# Side-chain substitutions in a minibinder against cytochrome c

The target is a cytochrome c from Pseudomonadota: MQASLRISVVFCALAAAQIASAQDRSSIGAGAEVYQTHCAACHGERLVNTGSTFDLRRLRADERPRFDKATKEGKGQMPAWGGVLSAEEFDQLWAYVRSKADD

The starting design is a helical minibinder of 72 residues: MELVKKMVKETIKENSGKHTESALKTFQSLFIKLSVLQRDLKRSGVDFSEEIKEVEELQKMVHRELLSFANQ

The predicted pose of the binder on its target:
């Protein structure tokens, strides 16, 4: 009885870890799609900067508030995305940007 | 798609080269609308591959107008 319960708990923990890992990869993949649909035309394919816009790979890990402000409110020629993208999509976009960051 | 293409081309014709705050906001709004359309086409569950390519070309046209403001 005790051994069977412990095996079940371990199995559930392993399953939960694999689900979380798949969700992490899904978040970056979803972020890549959000980026391709809305951002890549201006910021470059797969974040490869074209020289005409801010290079998103230069954002540091602690600059999420800067990223949020610029994307949600717009900046210069960039339109405001706060009314278009959901909170989840901003999180996904940030995850994608972090996956390619220079730091 | 003919109506969307006509609308985009007329918007460019009316606003290109003006470099006013109104023209900037018009192009920004148009880019947002095209991006929402692109998302809706991709999420529809229907094969809109040709329409997705056409919207991408329209997005590129509007992007070029937006870049022209940076060159002023």
């Amino acid at each position: 009885m005790q051994a069977s319960l412990r095996i079940s708990v371990v199995f559930c923990a392993l399953a939960a870890a694999q689900i979380a890992s798949a969700q992490d990869r899904s978040s970056i993949g979803a972020g890549a799609e959000v980026y391709q649909t809305h951002c890549a035309a201006c910021h470059g394919e797969r974040l490869v900067n074209t020289g005409s816009t801010f290079d998103l790979r230069r954002l540091r890990a602690d600059e999420r508030p800067r990223f949020d402000k610029a994307t949600k409110e717009g900046k210069g020629q960039m339109p405001a995305w706060g009314g278009v993208l959901s909170a989840e999509e901003f999180d996904q976009l940030w995850a994608y940007v972090r996956s390619k960051a220079d730091d | 798609m003919e109506l969307v293409k006509k609308m985009v081309k007329e918007t460019i014709k009316e606003n290109s080269g003006k470099h006013t705050e109104s023209a900037l906001k018009t192009f920004q709004s148009l880019f947002i609308k095209l991006s929402v359309l692109q998302r809706d086409l991709k999420r529809s569950g229907v094969d809109f591959s040709e329409e997705i390519k056409e919207v991408e070309e329209l997005q590129k046209m509007v992007h070029r107008e937006l870049l022209s403001f940076a060159n002023q």

The site on the target combines helical residues, including Glu33, Thr37, His38, Ala41, Cys42 and Glu89, with loops that supply Ser52, Thr53, the stretch from Gly76 to Trp81, and Val84. The binder faces it with its second and third helices.

All structures and binding effects described here are computed estimates that await experimental confirmation. Each round makes substitutions in the binder and compares the result with the template, the best design up to that point.

## Round 1: Phe31Trp + Ala70Thr

Phe31, on helix 2, rests against the target's Ala41, Cys42 and Trp81, while Ala70, on helix 3, only grazes target Gln77. The pair is computed to be unfavorable, and the starting design remains the template. The variant has no reliable modelled placement. Tryptophan may be too large for the space around position 31, although threonine could share the blame.

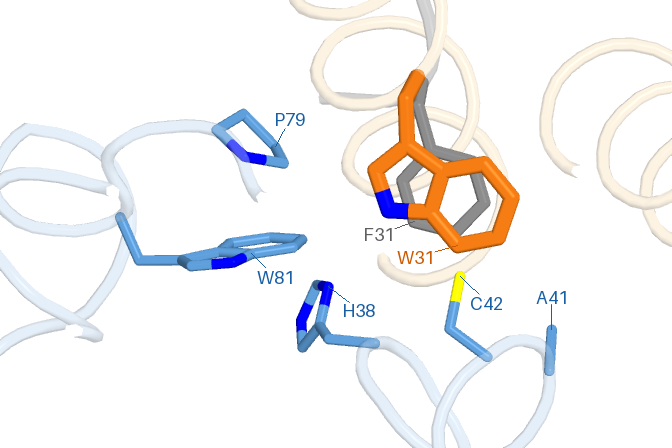
Phe31Trp beside target His38, Ala41, Cys42, Pro79 and Trp81, with the old side chain gray, the new one orange and target residues blue. Only one of the repeated predictions is pictured each time, with dashes for its possible hydrogen bonds; a bond that most other predictions lack is treated as absent in the text.

## Round 2: Lys60His + His63Phe

Both positions lie on helix 3. Lys60 has no lasting contact, whereas His63 lies against the target's Ala41 and Cys42 and hydrogen-bonds to the Ala41 backbone. The modelled interaction gets much stronger, and this variant becomes the template. His60 now meets Ala41, and Phe63 sits against Cys42 and Thr53. Covering this patch with a nonpolar ring plausibly outweighs the lost hydrogen bond, but the round cannot divide the credit between the substitutions.

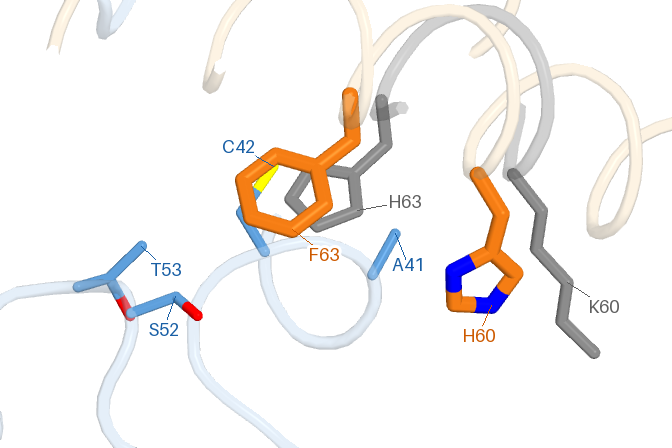
His63Phe and Lys60His with target Ala41, Cys42, Ser52 and Thr53.

## Round 3: Gln59Lys

Gln59, on helix 3, hydrogen-bonds to the backbone of target Thr37. With lysine here the design is more likely to bind, by the model, and Lys59 is carried forward. The backbone bond persists, while binder Gln38 draws away from Thr37. A charged amine may be a better partner for a backbone carbonyl than a neutral amide is, though the contacts alone do not explain the gain.

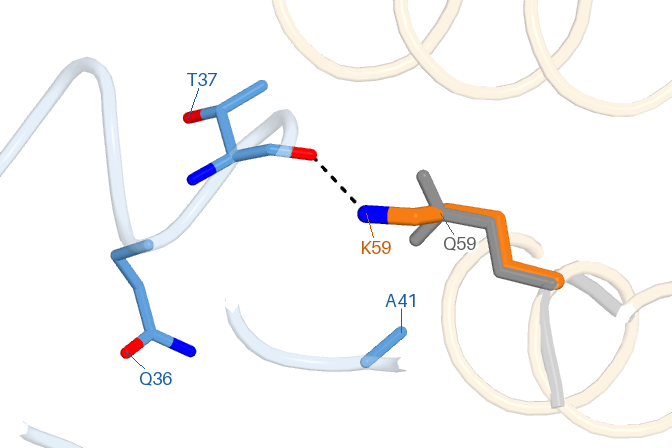
Gln59Lys with target Gln36, Thr37 and Ala41.

## Round 4: Val36Met + Lys42Arg

On helix 2, Val36 brushes the target's Val84, and Lys42 forms a salt bridge with target Glu33 and a hydrogen bond with Thr37. The modelled interaction gets weaker, so neither substitution is kept. Met36 settles against Val84, but Arg42 retains only the hydrogen bond, and binder Gln28 stops leaning on target Gln77. The missing salt bridge is a likely cost: arginine has the same charge as lysine but presents it with a different reach and shape.

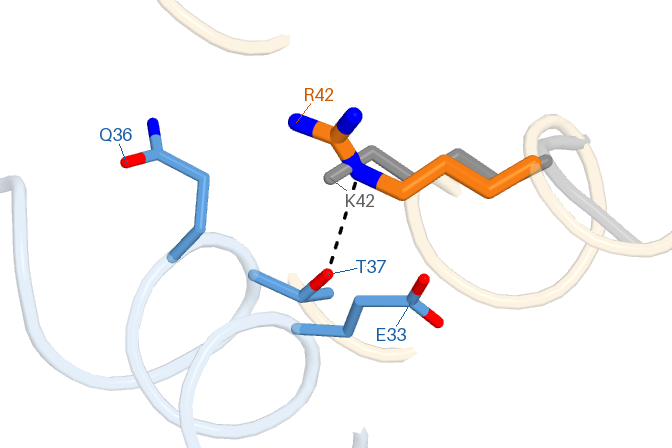
Lys42Arg with target Glu33, Gln36 and Thr37.

## Round 5: Ile32Val

Ile32, on helix 2, lies against a hydrophobic patch formed by the target's Pro79, Trp81 and Val84. The substitution is computed to be roughly neutral, and the template keeps isoleucine. Valine, one carbon smaller, still meets Pro79 and Trp81 but falls short of Val84, which suggests that this outer contact adds little.

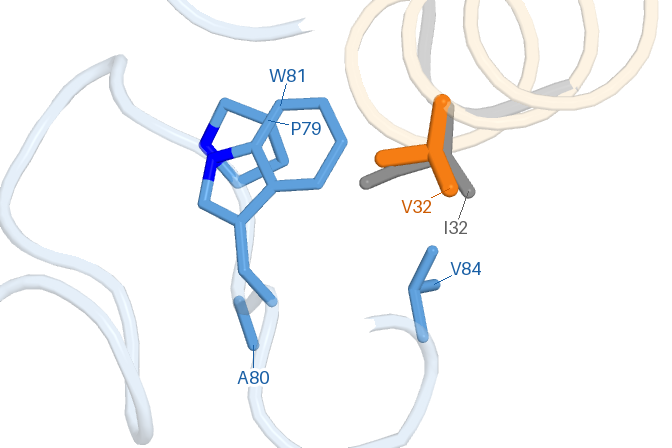
Ile32Val with target Pro79, Ala80, Trp81 and Val84.

## Round 6: Leu3Glu

Leu3 belongs to helix 1 and has no persistent contact with the target. By the model, the variant is less likely to bind, and it is set aside. Glu3 does not engage the target either, so the contacts offer no explanation. Replacing a hydrophobic residue with a charged one may unsettle the binder's own fold.

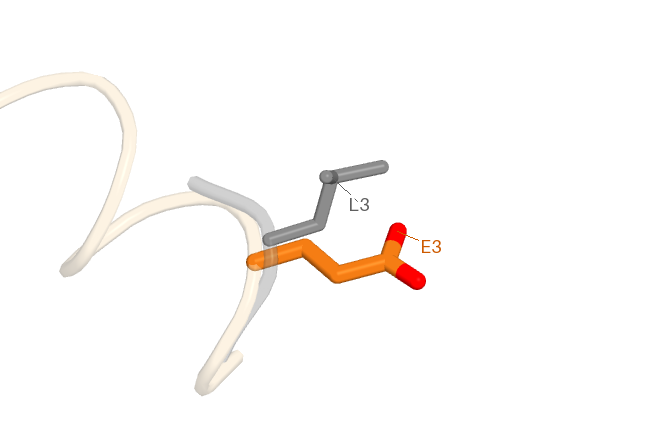
Leu3Glu, with no target residue near enough to be drawn.

## Round 7: His60Lys + Phe63His

His60 touches the target's Ala41, and Phe63 covers Cys42 and Thr53. Restoring the starting residues, now alongside Lys59, is computed to be strongly unfavorable, and the template stands. Lys60 finds no stable partner, and His63 meets only Cys42. The result mirrors round 2 and supports the inference that coverage of this patch matters.

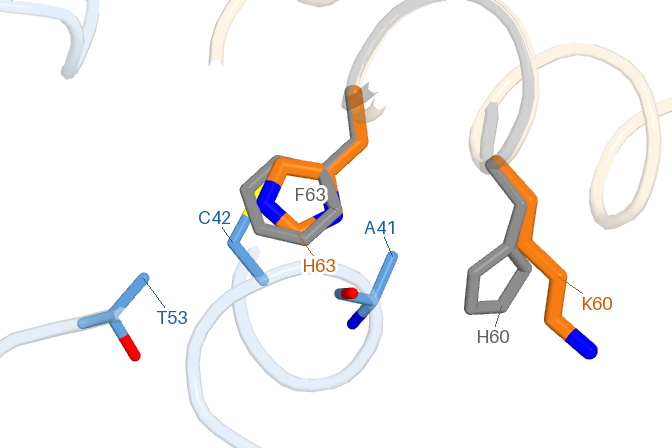
Phe63His and His60Lys with target Ala41, Cys42 and Thr53.

## Round 8: Phe31Leu + Ser35Gln

Phe31 contacts the target's Ala41, Cys42 and Trp81, and Ser35, a helical turn along, nestles against His38 and Trp81. The variant is far less likely to bind, by the model, and is dropped. Its position on the target is too uncertain to describe contacts. Leucine may fill the space less well than a flat ring, glutamine may crowd the room that serine occupies, or both.

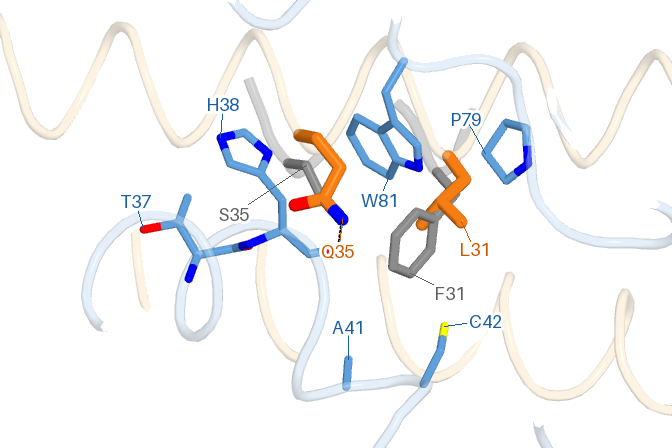
Ser35Gln and Phe31Leu with target Thr37, His38, Ala41, Cys42, Pro79 and Trp81.

## Round 9: Lys42Phe

Binder Lys42 pairs with the target's Glu33 and hydrogen-bonds to Thr37. The modelled interaction gets much weaker with phenylalanine, so lysine stays. The ring merely skims Glu33 and can form neither polar bond. Because this substitution is made alone, it is good evidence that the position needs lysine's polar, charged tip.

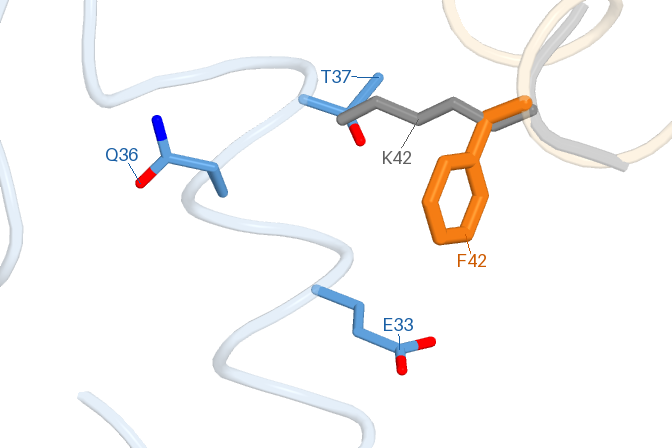
Lys42Phe with target Glu33, Gln36 and Thr37.

## Round 10: His19Tyr + Glu57Arg

His19 lies in a binder loop and Glu57 on helix 3, and neither holds a contact with the target. Together the substitutions are computed to be favorable, and both enter the template. Tyr19 and Arg57 also stay clear of the target, leaving the gain unexplained by contacts. An effect on the binder's fold or overall charge is possible, and neither substitution can be credited alone.

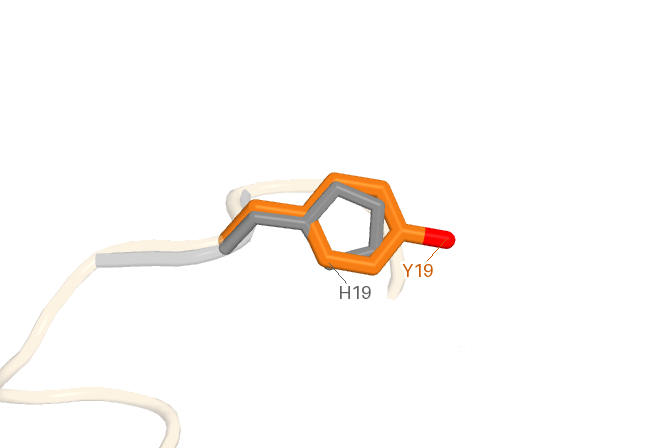
His19Tyr, with no target residue within drawing range.

## Round 11: Val55Ile + His60Asp

On helix 3, Val55 makes no regular target contact, while His60 rests on the target's Ala41. The modelled interaction stays about the same, and the template is retained. Neither Ile55 nor Asp60 engages the target. The histidine's contact with Ala41 therefore seems dispensable, unless isoleucine offsets its loss.

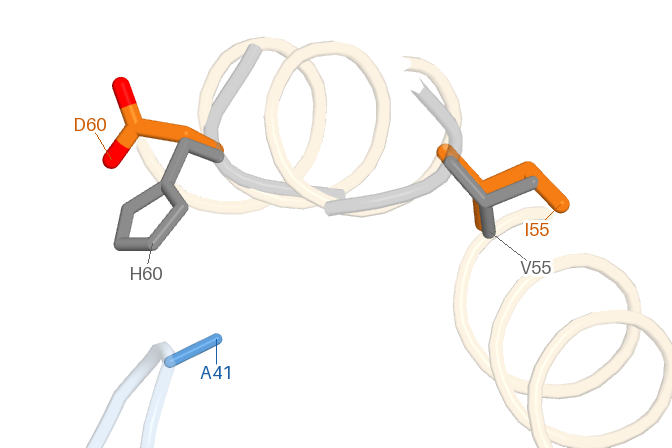
His60Asp and Val55Ile with target Ala41.

## Round 12: Ser35Trp + Arg39Met

In the current template, Ser35 hydrogen-bonds to the target's His38 and Thr37 backbone and touches Trp81. Binder Arg39 lies along His38. The combination is computed to be highly unfavorable and is discarded. No dependable arrangement of the complex emerges. A bulky indole probably cannot fit where serine does, although the loss of arginine may also contribute.

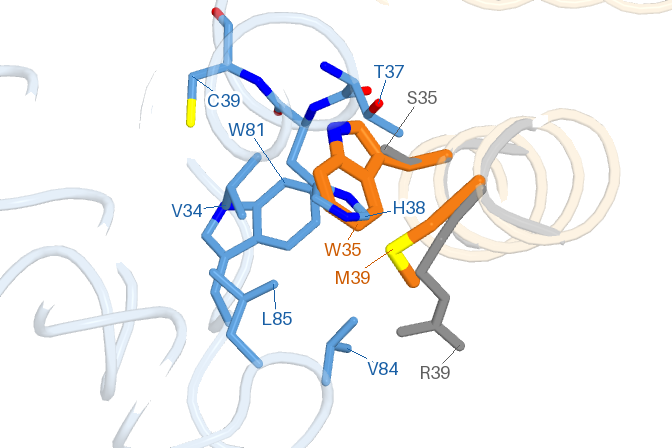
Ser35Trp and Arg39Met, laid onto the earlier design's pose, with target Val34, Thr37, His38, Cys39, Trp81, Val84 and Leu85.

## Round 13: Leu66Glu + Ala70Val

Leu66 and Ala70, near the end of helix 3, both make glancing contact with the target's Gln77. This variant is less likely to bind, by the model, and is not adopted. Val70 fits more closely against Gln77, while Glu66 skims Gln77 and Pro79. A carboxylate beside proline with no positive partner may be costly, but valine is not ruled out as the cause.

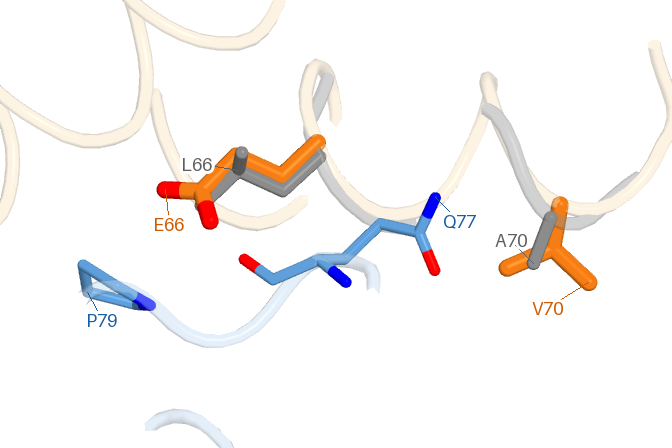
Leu66Glu and Ala70Val with target Gln77 and Pro79.

## Round 14: Gln38Tyr + Ala70Trp

Binder Gln38, on helix 2, just reaches the target's Thr37, and Ala70 just reaches Gln77. The modelled interaction weakens sharply, and the template is unchanged. Tyr38 and binder Arg39 now press on Thr37, and Trp70 lies against Gln77, but Lys42 loses its hydrogen bond to Thr37. The added bulk may displace a useful polar contact, so closer packing need not improve predicted binding.

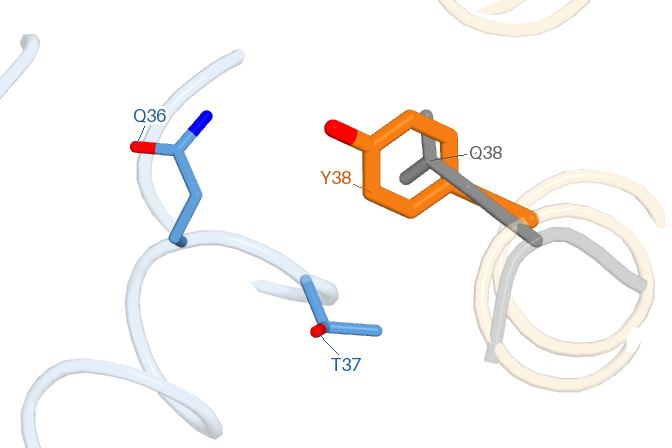
Gln38Tyr with target Gln36 and Thr37.

## Round 15: Phe63His

Phe63 spans the target's Cys42 and Thr53, and this time His60 is left in place. The substitution is computed to be unfavorable, so phenylalanine remains. His63 touches Cys42 and regains the hydrogen bond to the Ala41 backbone, but loses Thr53. This isolates a contribution from Phe63, whose nonpolar ring appears to be worth more here than that bond.

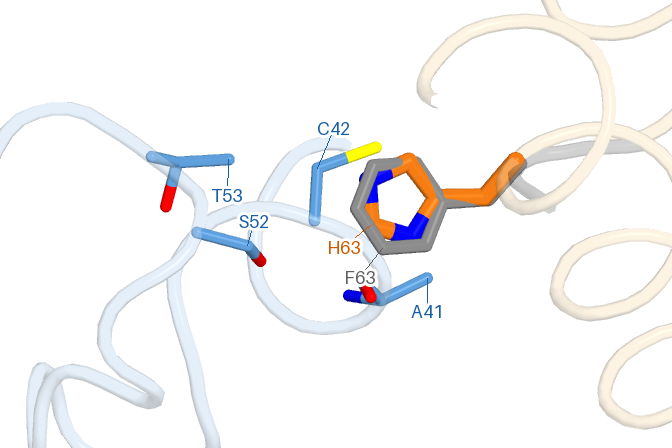
Phe63His with target Ala41, Cys42, Ser52 and Thr53.

## Round 16: Phe31Tyr

Phe31 sits among the target's Ala41, Cys42 and Trp81. By the model, the tyrosine variant is about as likely to bind, and the template keeps phenylalanine. Tyr31 preserves these contacts and adds a hydrogen bond to the backbone of target His38. That bond may only repay the cost of removing the hydroxyl from water.

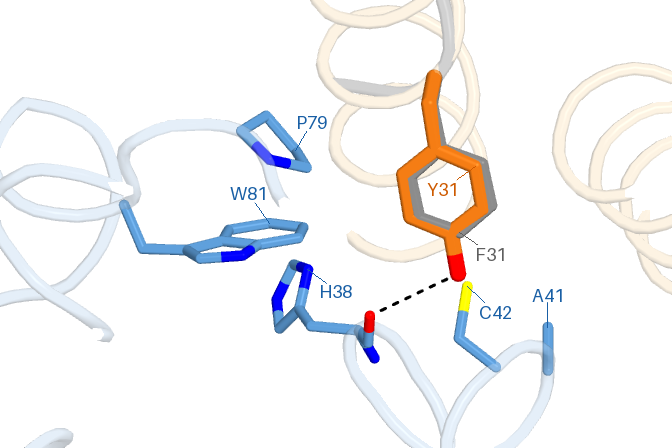
Phe31Tyr with target His38, Ala41, Cys42, Pro79 and Trp81.

## Round 17: Ser35Tyr + Lys42Thr

Ser35 bonds to the target's Thr37 and His38 beside Trp81, and Lys42 bonds to Glu33 and Thr37. The variant is much less likely to bind, by the model, and is rejected. It cannot be placed on the target with confidence. Tyrosine may crowd the space at position 35, and threonine is short and uncharged, so either could be responsible.

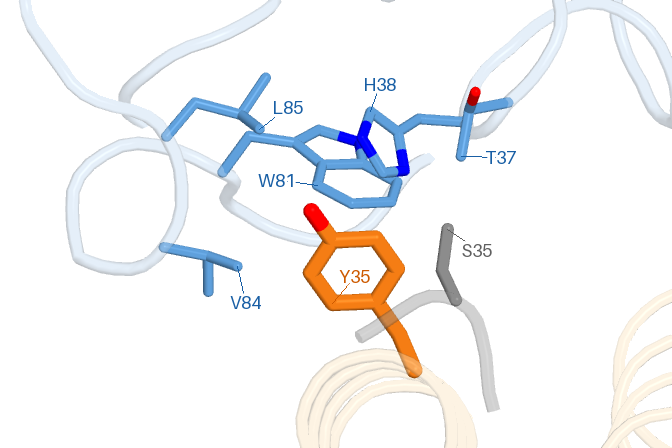
Ser35Tyr with target Thr37, His38, Trp81, Val84 and Leu85.

## Round 18: Leu24Phe + Phe63Tyr

Leu24, on helix 2, leans on the target's Gln77, and Phe63 on Cys42 and Thr53. The computed effect is markedly unfavorable, and neither substitution is taken up. Phe24 still meets Gln77, but binder Gln28 and Phe69 no longer pack against it, and Tyr63 keeps Cys42 while losing Thr53. The larger residue at 24 may push its neighbors away, and the hydroxyl at 63 may suit its patch poorly.

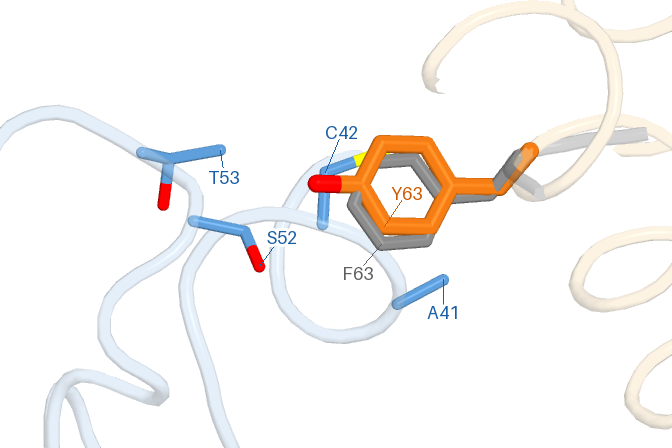
Phe63Tyr with target Ala41, Cys42, Ser52 and Thr53.

## The resulting design

The best design is the template established in round 10: MELVKKMVKETIKENSGKYTESALKTFQSLFIKLSVLQRDLKRSGVDFSEEIKEVERLKHMVFRELLSFANQ

It carries His19Tyr + Glu57Arg + Gln59Lys + Lys60His + His63Phe. Its modelled interaction is much stronger than that of the starting design, and its interface is predicted with confidence.

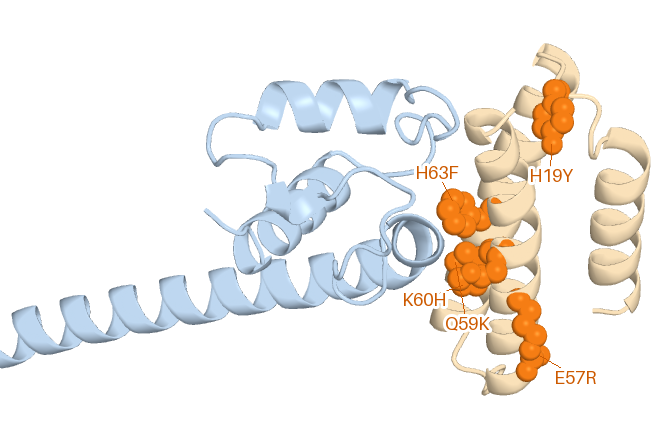
The final complex, with the target pale blue, the binder pale orange and the side chains that differ from the start as orange spheres.

## What the target asks of a binder

The predictions favor a nonpolar center built on aromatic rings. Binder position 31 accepts phenylalanine or tyrosine against the target's Ala41, Cys42 and Trp81, while position 63 prefers phenylalanine against Cys42 and Thr53. Isoleucine or valine serves at 32, beside target Pro79 and Trp81.

Around this center, the predictions favor lysine at 42 for the target's Glu33 and Thr37, and lysine at 59 for the Thr37 backbone. Serine appears to suit 35, since every larger residue there accompanies a large predicted loss, though always with a second substitution. Binder Gln28 bonds to the backbone of target Gly76 and Gln77, and Arg43 pairs with target Glu89, but neither is varied. Position 60 seems more permissive. Away from the interface, the model favors keeping Leu3 and taking Tyr19 and Arg57 together.

The clearest things to avoid, by the model, are phenylalanine in place of Lys42, histidine in place of Phe63 and glutamate in place of Leu3. Paired substitutions also caution against added bulk at 24, 35, 38 and 70, and against tryptophan or leucine at 31.